# Design review: a minibinder against the copper chaperone PCu(A)C

The starting design was a 72-residue minibinder that laid its first helix and first strand against the strands of PCu(A)C, a copper chaperone from Sphingomonas. Every structure and binding outcome described here was computed rather than measured.

Target: MRFFSLLALPLLATAAAPAQGPAVHVTGWARATVPGQTGSAAYLSIHNGQRTADRLLAVATPAAAKATIHTTSTAGGVVRMRAAGPLPVGAGQMVEMKPGGMHVMLTGLKAPLRVGQQLPLTLRFQRGGLVRTSVPISLEGGGGGHRH

Starting design: MKRLIEILEGLNLDGDIELEAKQVGDDKVEVSLRREDDGKVVYKSMIVENAKRPGPEIFEEIMRAFEEDERQ

On the binder's first helix, Leu4, Ile5 and Leu8 gathered around target Val79, while Glu9 hydrogen-bonded to target Tyr43, Thr72 and Gly100. Binder Leu19 and Ala21 paired backbone to backbone with target Met81 and Val79. The loop between helix and strand reached target Thr38, Lys66 and Gly108, and the second helix rested against target Val34 and Gln37.

Each step mutated the baseline, meaning the best design so far. Residues belong to the binder unless marked as the target's.

## 1. Leu13Val/Glu68Lys

Loop residue Leu13 grazed target Met105 and Thr107, while Glu68 had no lasting contact. The variant was predicted to bind more tightly than the starting design and became the baseline. Val13 brushed only target Thr107 and Lys68 stayed off the interface, so the contacts did not explain the gain.

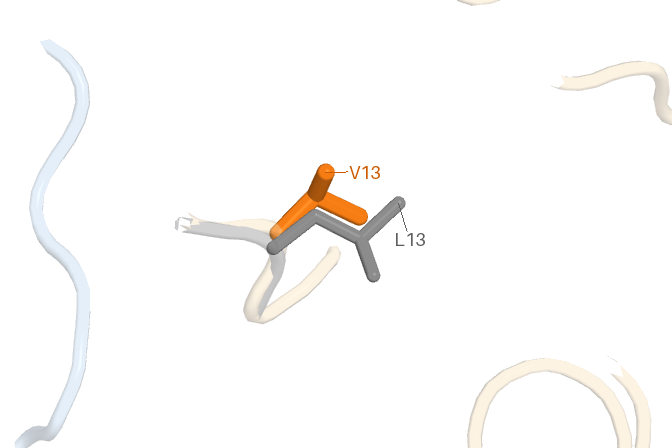
Leu13Val, with the old side chain gray and the new one orange; target residues, blue in other close-ups, are too distant to appear. Throughout, dashed lines are the polar contacts of just the one model drawn; a bond that most other predictions lack is treated as absent in the text.

## 2. Asn12Ser/Val13Thr/Gly15Gln/Ile17Lys

In the loop, Asn12 hydrogen-bonded to target Thr38 and Gly108, Val13 brushed target Thr107, and Gly15 was free. Strand residue Ile17 skimmed target Met81, Arg82 and Ala83. Introduced into the baseline, these mutations produced a predicted loss in binding. Thr13 gained a backbone hydrogen bond to target Thr107 and Gln15 met target Thr68, but Ser12 kept neither of the asparagine's bonds. The loop may have settled less favorably.

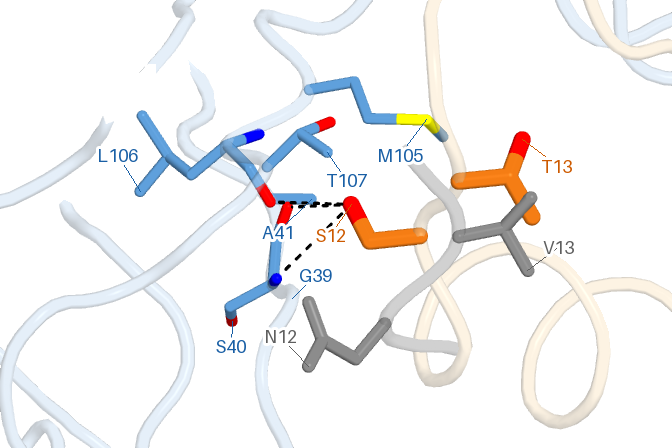
Asn12Ser and Val13Thr near target Gly39, Met105 and Thr107, with the old binder laid onto the new pose.

## 3. Asn12Ser/Gly15Ser/Leu33Met/Pro56Ser

Asn12 bridged target Thr38 and Gly108, and Pro56, on the second helix, lay against target Val34, Pro35 and Gly36. Gly15 and second-strand Leu33 had no stable target partner. Following these mutations, predicted binding was enhanced, and all four were carried forward.

This time Ser12 stayed against target Thr38 and kept the bond to target Gly108. Ser15 met target Thr68, Ser56 hydrogen-bonded to the backbone of target Pro35, and Met33 remained uninvolved. Small polar side chains may have suited these exposed backbone groups, though no mutation was isolated.

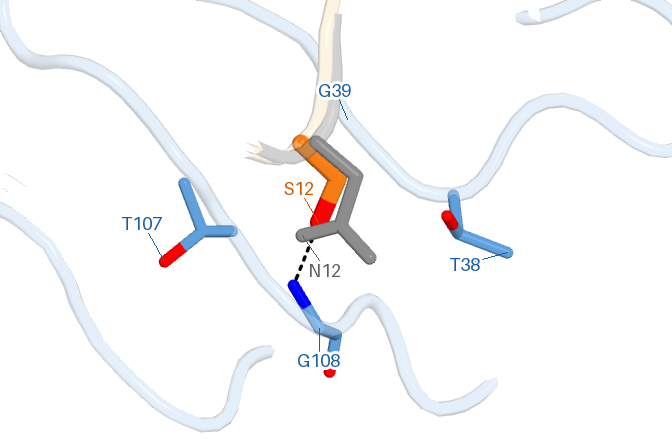
Asn12Ser beside target Thr38, Gly39, Thr107 and Gly108.

## 4. Glu9Asp/Gly10Leu

On the first helix, Glu9 bonded to target Tyr43, Thr72 and Gly100 and lay against target His103. The Gly10 backbone bonded to target Gln37. The variant was predicted to bind far less tightly than the baseline. It could not be placed reliably on the target. Aspartate, one carbon shorter, may have failed to span the glutamate's partners, although the added leucine could also have contributed.

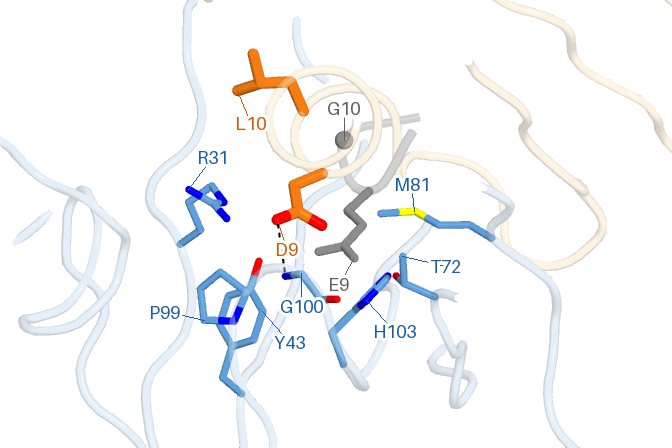
Glu9Asp and Gly10Leu with target Tyr43, Thr72, Gly100 and His103.

## 5. Ser12Leu/Ile17Asn

Ser12 contacted target Thr38 and Gly108, while Ile17 grazed target Met81. Together the mutations produced a large loss in computed binding. Asn17 made the same light contact, but Leu12 lay against target Gln37, Thr38 and Gly39 without a hydrogen bond, and Glu9 lost its bond to target Thr72. Replacing a small hydrogen-bonding group with hydrocarbon bulk probably disturbed the fit.

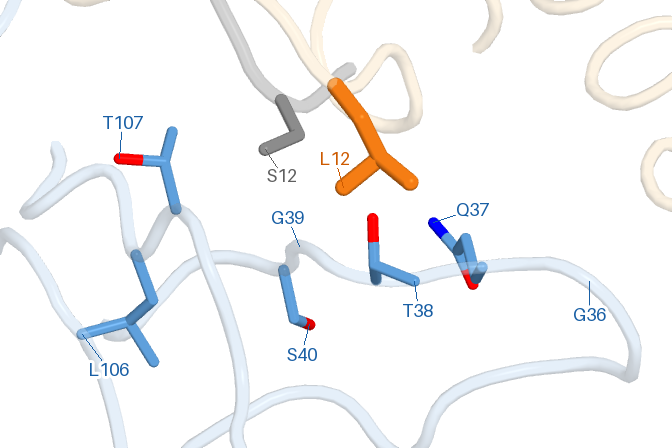
Ser12Leu beside target Gln37, Thr38 and Gly39.

## 6. Leu8Ala/Glu20Asp

Leu8 covered target Val79 and Met81. On the strand, Glu20 lay against target Val78 and formed a salt bridge with target Arg80. Following the mutations, modelled binding was reduced. Asp20 formed salt bridges with both target Arg80 and Arg82, but Ala8 hardly reached the hydrophobic patch, and Ser12 lost its bond to target Gly108. The lost packing plausibly outweighed the extra charge pair.

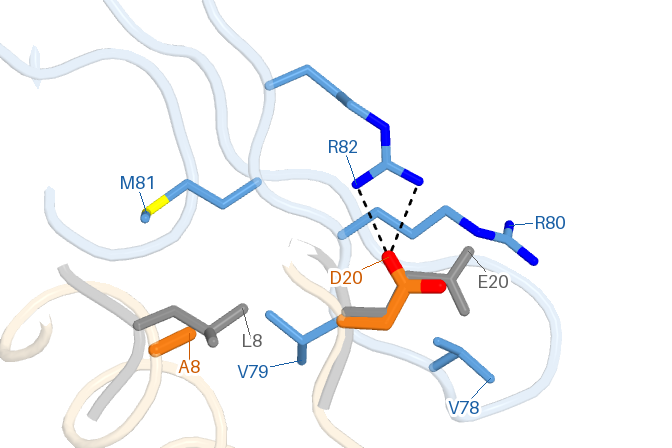
Leu8Ala and Glu20Asp along target Val78 to Arg82.

## 7. Ile17Thr/Ser56Gly

Ile17 lightly touched target Met81, while Ser56 rested on target Val34 and bonded to target Pro35. The variant was predicted to bind more tightly and became the baseline. Thr17 remained peripheral, and Gly56 bonded backbone to backbone with target Pro35. Val13 gained a backbone bond to target Thr107, and Asp14 recovered a salt bridge with target Lys66 that had lapsed in step 3. Glycine may have allowed a closer approach, but either mutation could have been responsible.

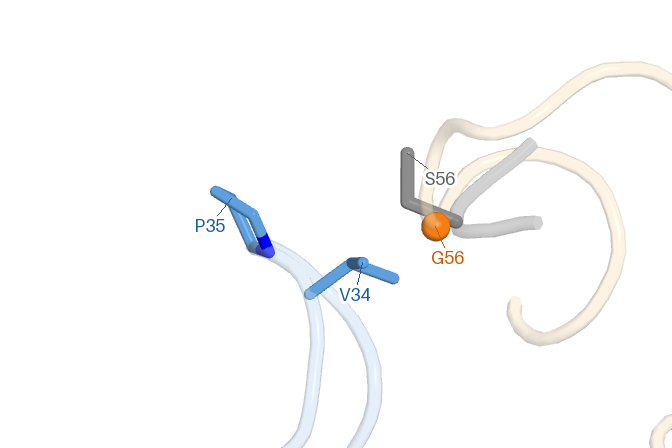
Ser56Gly beside target Val34 and Pro35.

## 8. Ile5Tyr/Asp14Trp

Helix residue Ile5 nestled among target Val79, Pro99 and Gly100, and loop residue Asp14 paired with target Lys66. Introduced into the baseline, the two aromatics produced a large predicted loss in binding. Tyr5 no longer packed against target Val79, Trp14 could not form the salt bridge, and the helix lost bonds to target Gln37, Thr72 and Glu140. The larger ring at position 5 may have displaced the helix.

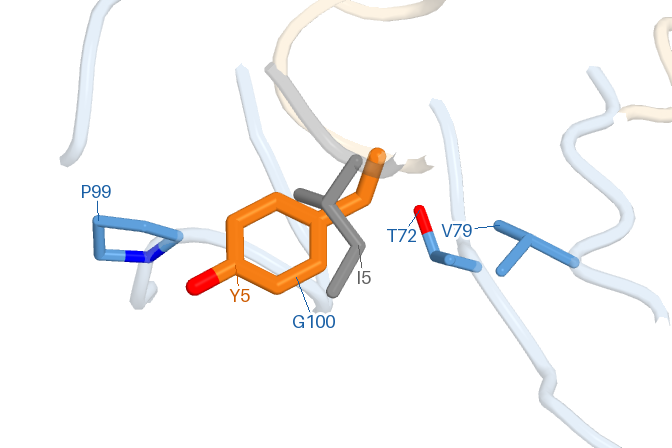
Ile5Tyr with target Thr72, Val79, Pro99 and Gly100.

## 9. Ile5Tyr/Leu11Ala

Ile5 sat against target Val79, Pro99 and Gly100, while loop residue Leu11 skimmed target Gly39 and Met105. Following these mutations, predicted binding was sharply reduced. Tyr5 again gave up target Val79, Ala11 grazed only target Met105, and the loop lost its bonds to target Thr107 and Gly108. Two large losses sharing Ile5Tyr suggested that tyrosine fitted poorly, although it was never tested alone.

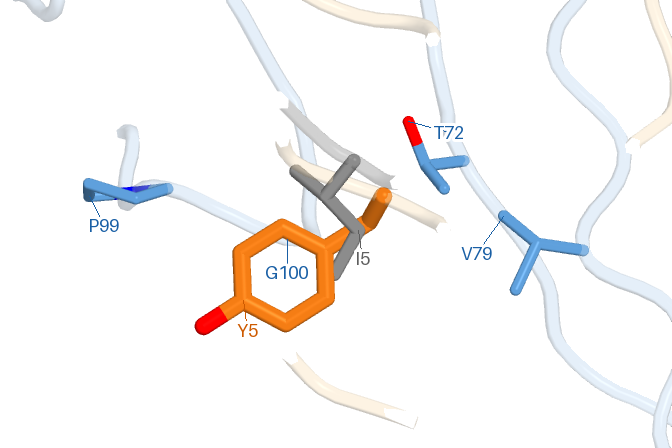
Ile5Tyr in this variant, near target Val79, Pro99 and Gly100.

## 10. Leu8Trp/Glu20Met/Gly56Val/Glu60Tyr

Leu8 covered target Val79 and Met81, and Glu20 paired with target Arg80. On the second helix, Gly56 and Glu60 met target Pro35 and Gly36. The variant was computed to bind far less tightly than the baseline. No trustworthy binding arrangement emerged, so crowding by larger side chains and the removal of a charge remained only possible causes.

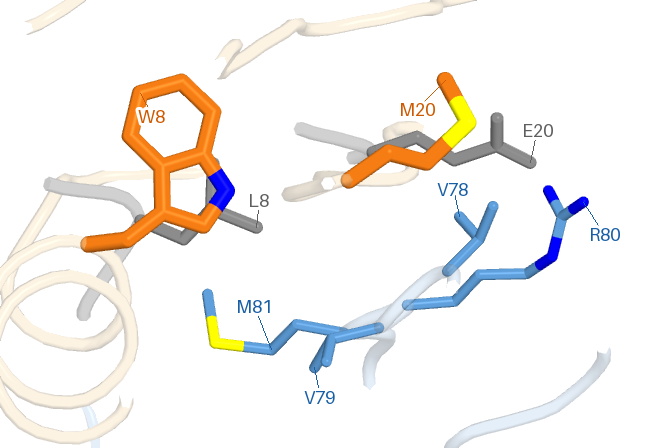
Leu8Trp and Glu20Met along target Val78 to Met81.

## 11. Gly10Leu/Val13Phe/Glu20Tyr/Gly55Leu

The backbones of Gly10 and Val13 bonded to target Gln37 and Thr107, Glu20 paired with target Arg80, and loop residue Gly55 grazed target Val34. These mutations produced a large loss in modelled binding. Leu10 kept its backbone bond, but Phe13 did not, and Leu55 found no partner. Tyr20 preserved the packing without the salt bridge, and Glu9 let go of target Thr72. The added bulk seemed a poor exchange for polar contacts.

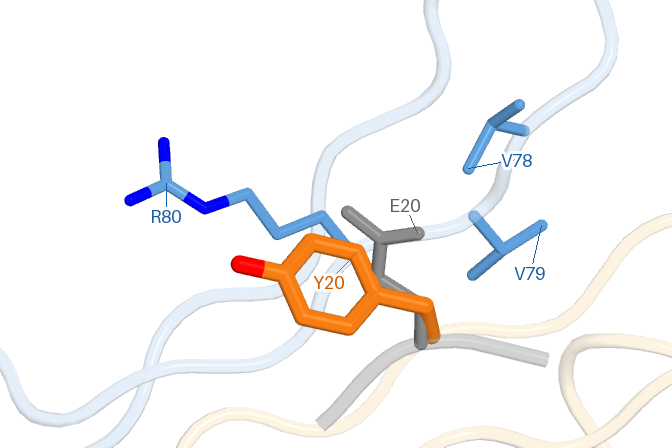
Glu20Tyr beside target Val78, Val79 and Arg80.

## 12. Ser12Pro/Val13Phe/Ser15Gly/Gly56Pro

Ser12 bonded to the backbones of target Thr38 and Gly108, Val13 to target Thr107, and Gly56 to target Pro35. Ser15 skimmed target His70 and Ala83. Following the mutations, predicted binding was greatly reduced. All those hydrogen bonds disappeared, although Pro56 leaned on target Val34. Proline has neither a hydroxyl nor a backbone NH to donate, which probably accounted for part of the loss.

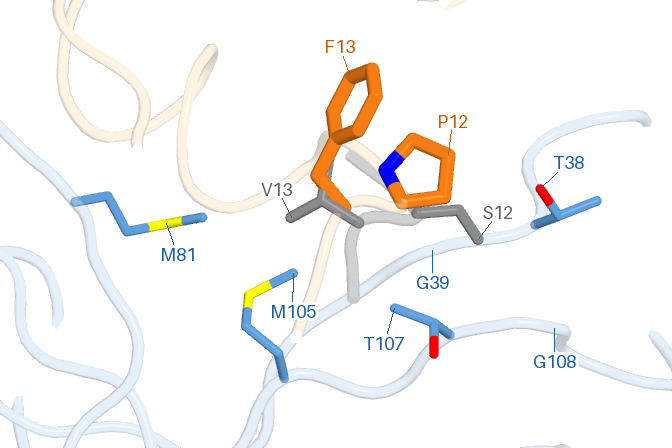
Ser12Pro and Val13Phe with target Thr38, Met105, Thr107 and Gly108.

## 13. Leu19Phe/Phe59Arg

Strand residue Leu19 paired with the backbone of target Met81, and Phe59, on the second helix, covered target Val34 and Gln37. The variant was expected to bind far less tightly than the baseline. Phe19 kept the pairing and added packing against target Met81, but Arg59 made no lasting contact. Met1 and Lys2 also lost contacts with target Thr74, Gly77 and Glu140. A flexible, charged side chain was probably a poor substitute for the ring at position 59.

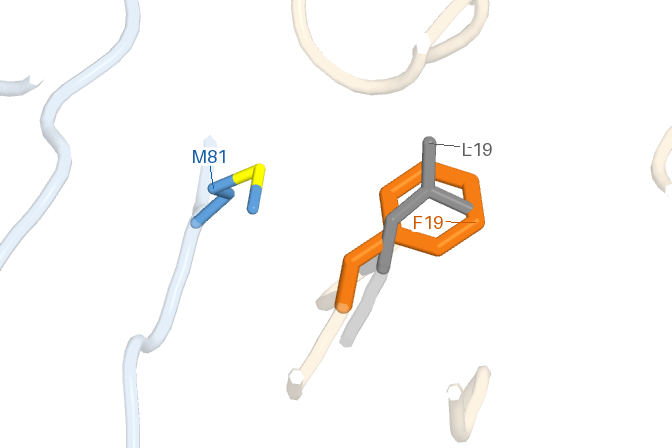
Leu19Phe beside target Met81.

## 14. Leu8Arg/Glu9Asp/Glu18Gln/Phe59Leu

Leu8 covered target Val79 and Met81, and Glu9 held its three hydrogen bonds. Strand residue Glu18 lay against target Arg82, and Phe59 against target Val34 and Gln37. Introduced together, the mutations produced a large predicted loss in binding. The binder's placement was too uncertain to read contacts from. A charge on the hydrophobic patch and a shortened acid at position 9 were both plausible causes.

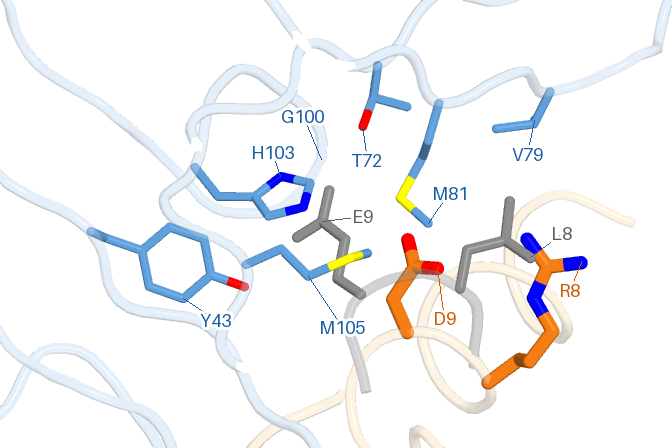
Leu8Arg and Glu9Asp with target Tyr43, Thr72, Val79 and Met81.

## 15. Leu19Glu/Glu60Gln

Leu19 paired with target Met81, and Glu60 rested on target Gly36. Following these mutations, computed binding was reduced. Both contacts survived, but the first helix lost contacts with target Thr72, Pro99 and Glu140 as Glu9 acquired a salt bridge with target Arg31. A carboxylate near the target's methionine may have shifted the fit, though the local contacts offered no direct explanation.

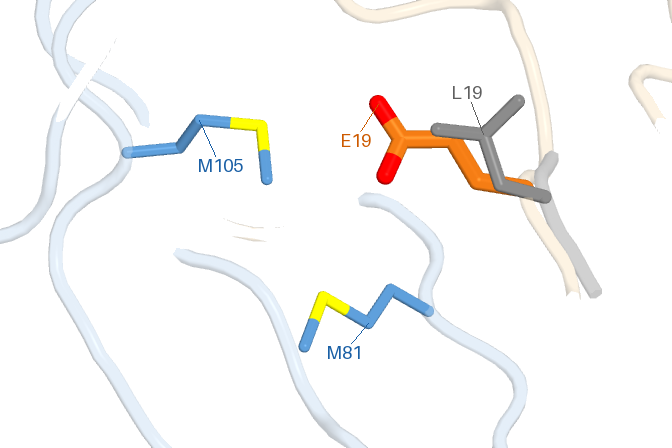
Leu19Glu near target Met81 and Met105.

## 16. Ser12Tyr/Val13Thr

Ser12 bridged target Thr38 and Gly108, and the Val13 backbone bonded to target Thr107. The variant was predicted to bind far less tightly than the baseline. Thr13 retained its bond, whereas Tyr12 traded both of the serine's for packing against target Gly39 and Thr107. As with leucine in step 5, a large side chain seemed ill suited to this site.

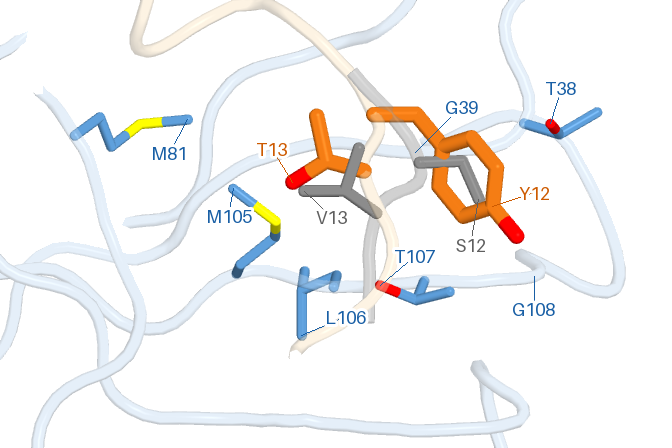
Ser12Tyr and Val13Thr with target Thr38, Gly39, Thr107 and Gly108.

## 17. Glu9Asp/Glu20Thr

Glu9 engaged target Tyr43, Thr72, Gly100 and His103, while Glu20 contacted target Val78 and Arg80. Introduced into the baseline, the pair produced a large loss in predicted binding. Asp9 kept only the bond to target Gly100, and Thr20 only the packing against target Val78. This supported the inference that position 9 needed glutamate's reach, although the lost salt bridge may have shared the cost.

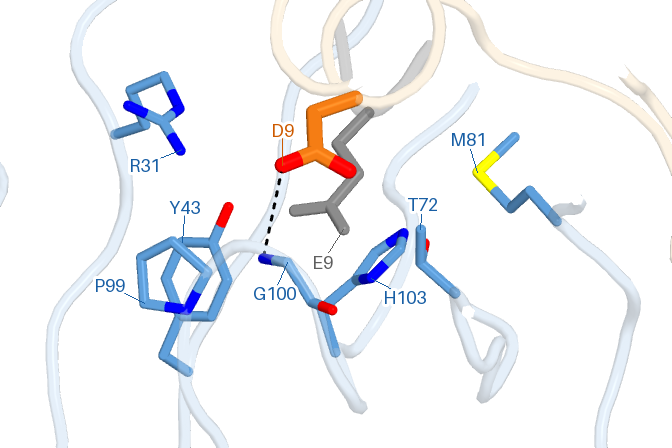
Glu9Asp with target Tyr43, Thr72, Gly100 and His103.

## The final design and what the target wants

The best design was the one from step 7, predicted to bind far more tightly than the start. It carried Asn12Ser/Leu13Val/Gly15Ser/Ile17Thr/Leu33Met/Pro56Gly/Glu68Lys.

Final design: MKRLIEILEGLSVDSDTELEAKQVGDDKVEVSMRREDDGKVVYKSMIVENAKRPGGEIFEEIMRAFEKDERQ

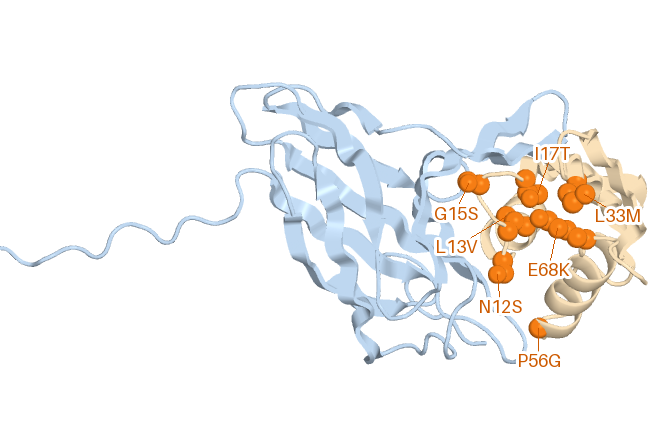
The final complex, with the target pale blue, the binder pale orange, and side chains that differ from the start as orange spheres.

Because mutations always came in groups, preferences at single positions remain inferences. On the first helix, the predictions favored glutamate at position 9, long enough to reach target Tyr43, Thr72 and Gly100, and medium-sized aliphatic side chains at 5 and 8 around target Val79. On the strand, they favored backbone pairing through 19 and 21, with leucine at 19 and glutamate at 20 facing target Arg80. Phenylalanine at 59 covered target Val34 and Gln37. Every predicted gain left these residues intact.

Around that core, the predictions favored small residues that could hydrogen-bond to the target's backbone: serine at 12 for target Thr38 and Gly108, and glycine at 56 for target Pro35. Valine at 13 lay beside target Thr107, and aspartate at 14 complemented target Lys66.

They disfavored variants that shortened Glu9, shrank or charged Leu8, replaced Leu19 or Phe59, or removed the acid at 20. The same held for those with leucine or proline at 12, leucine at 10, or aromatic rings at 5, 8, 12, 13 or 14.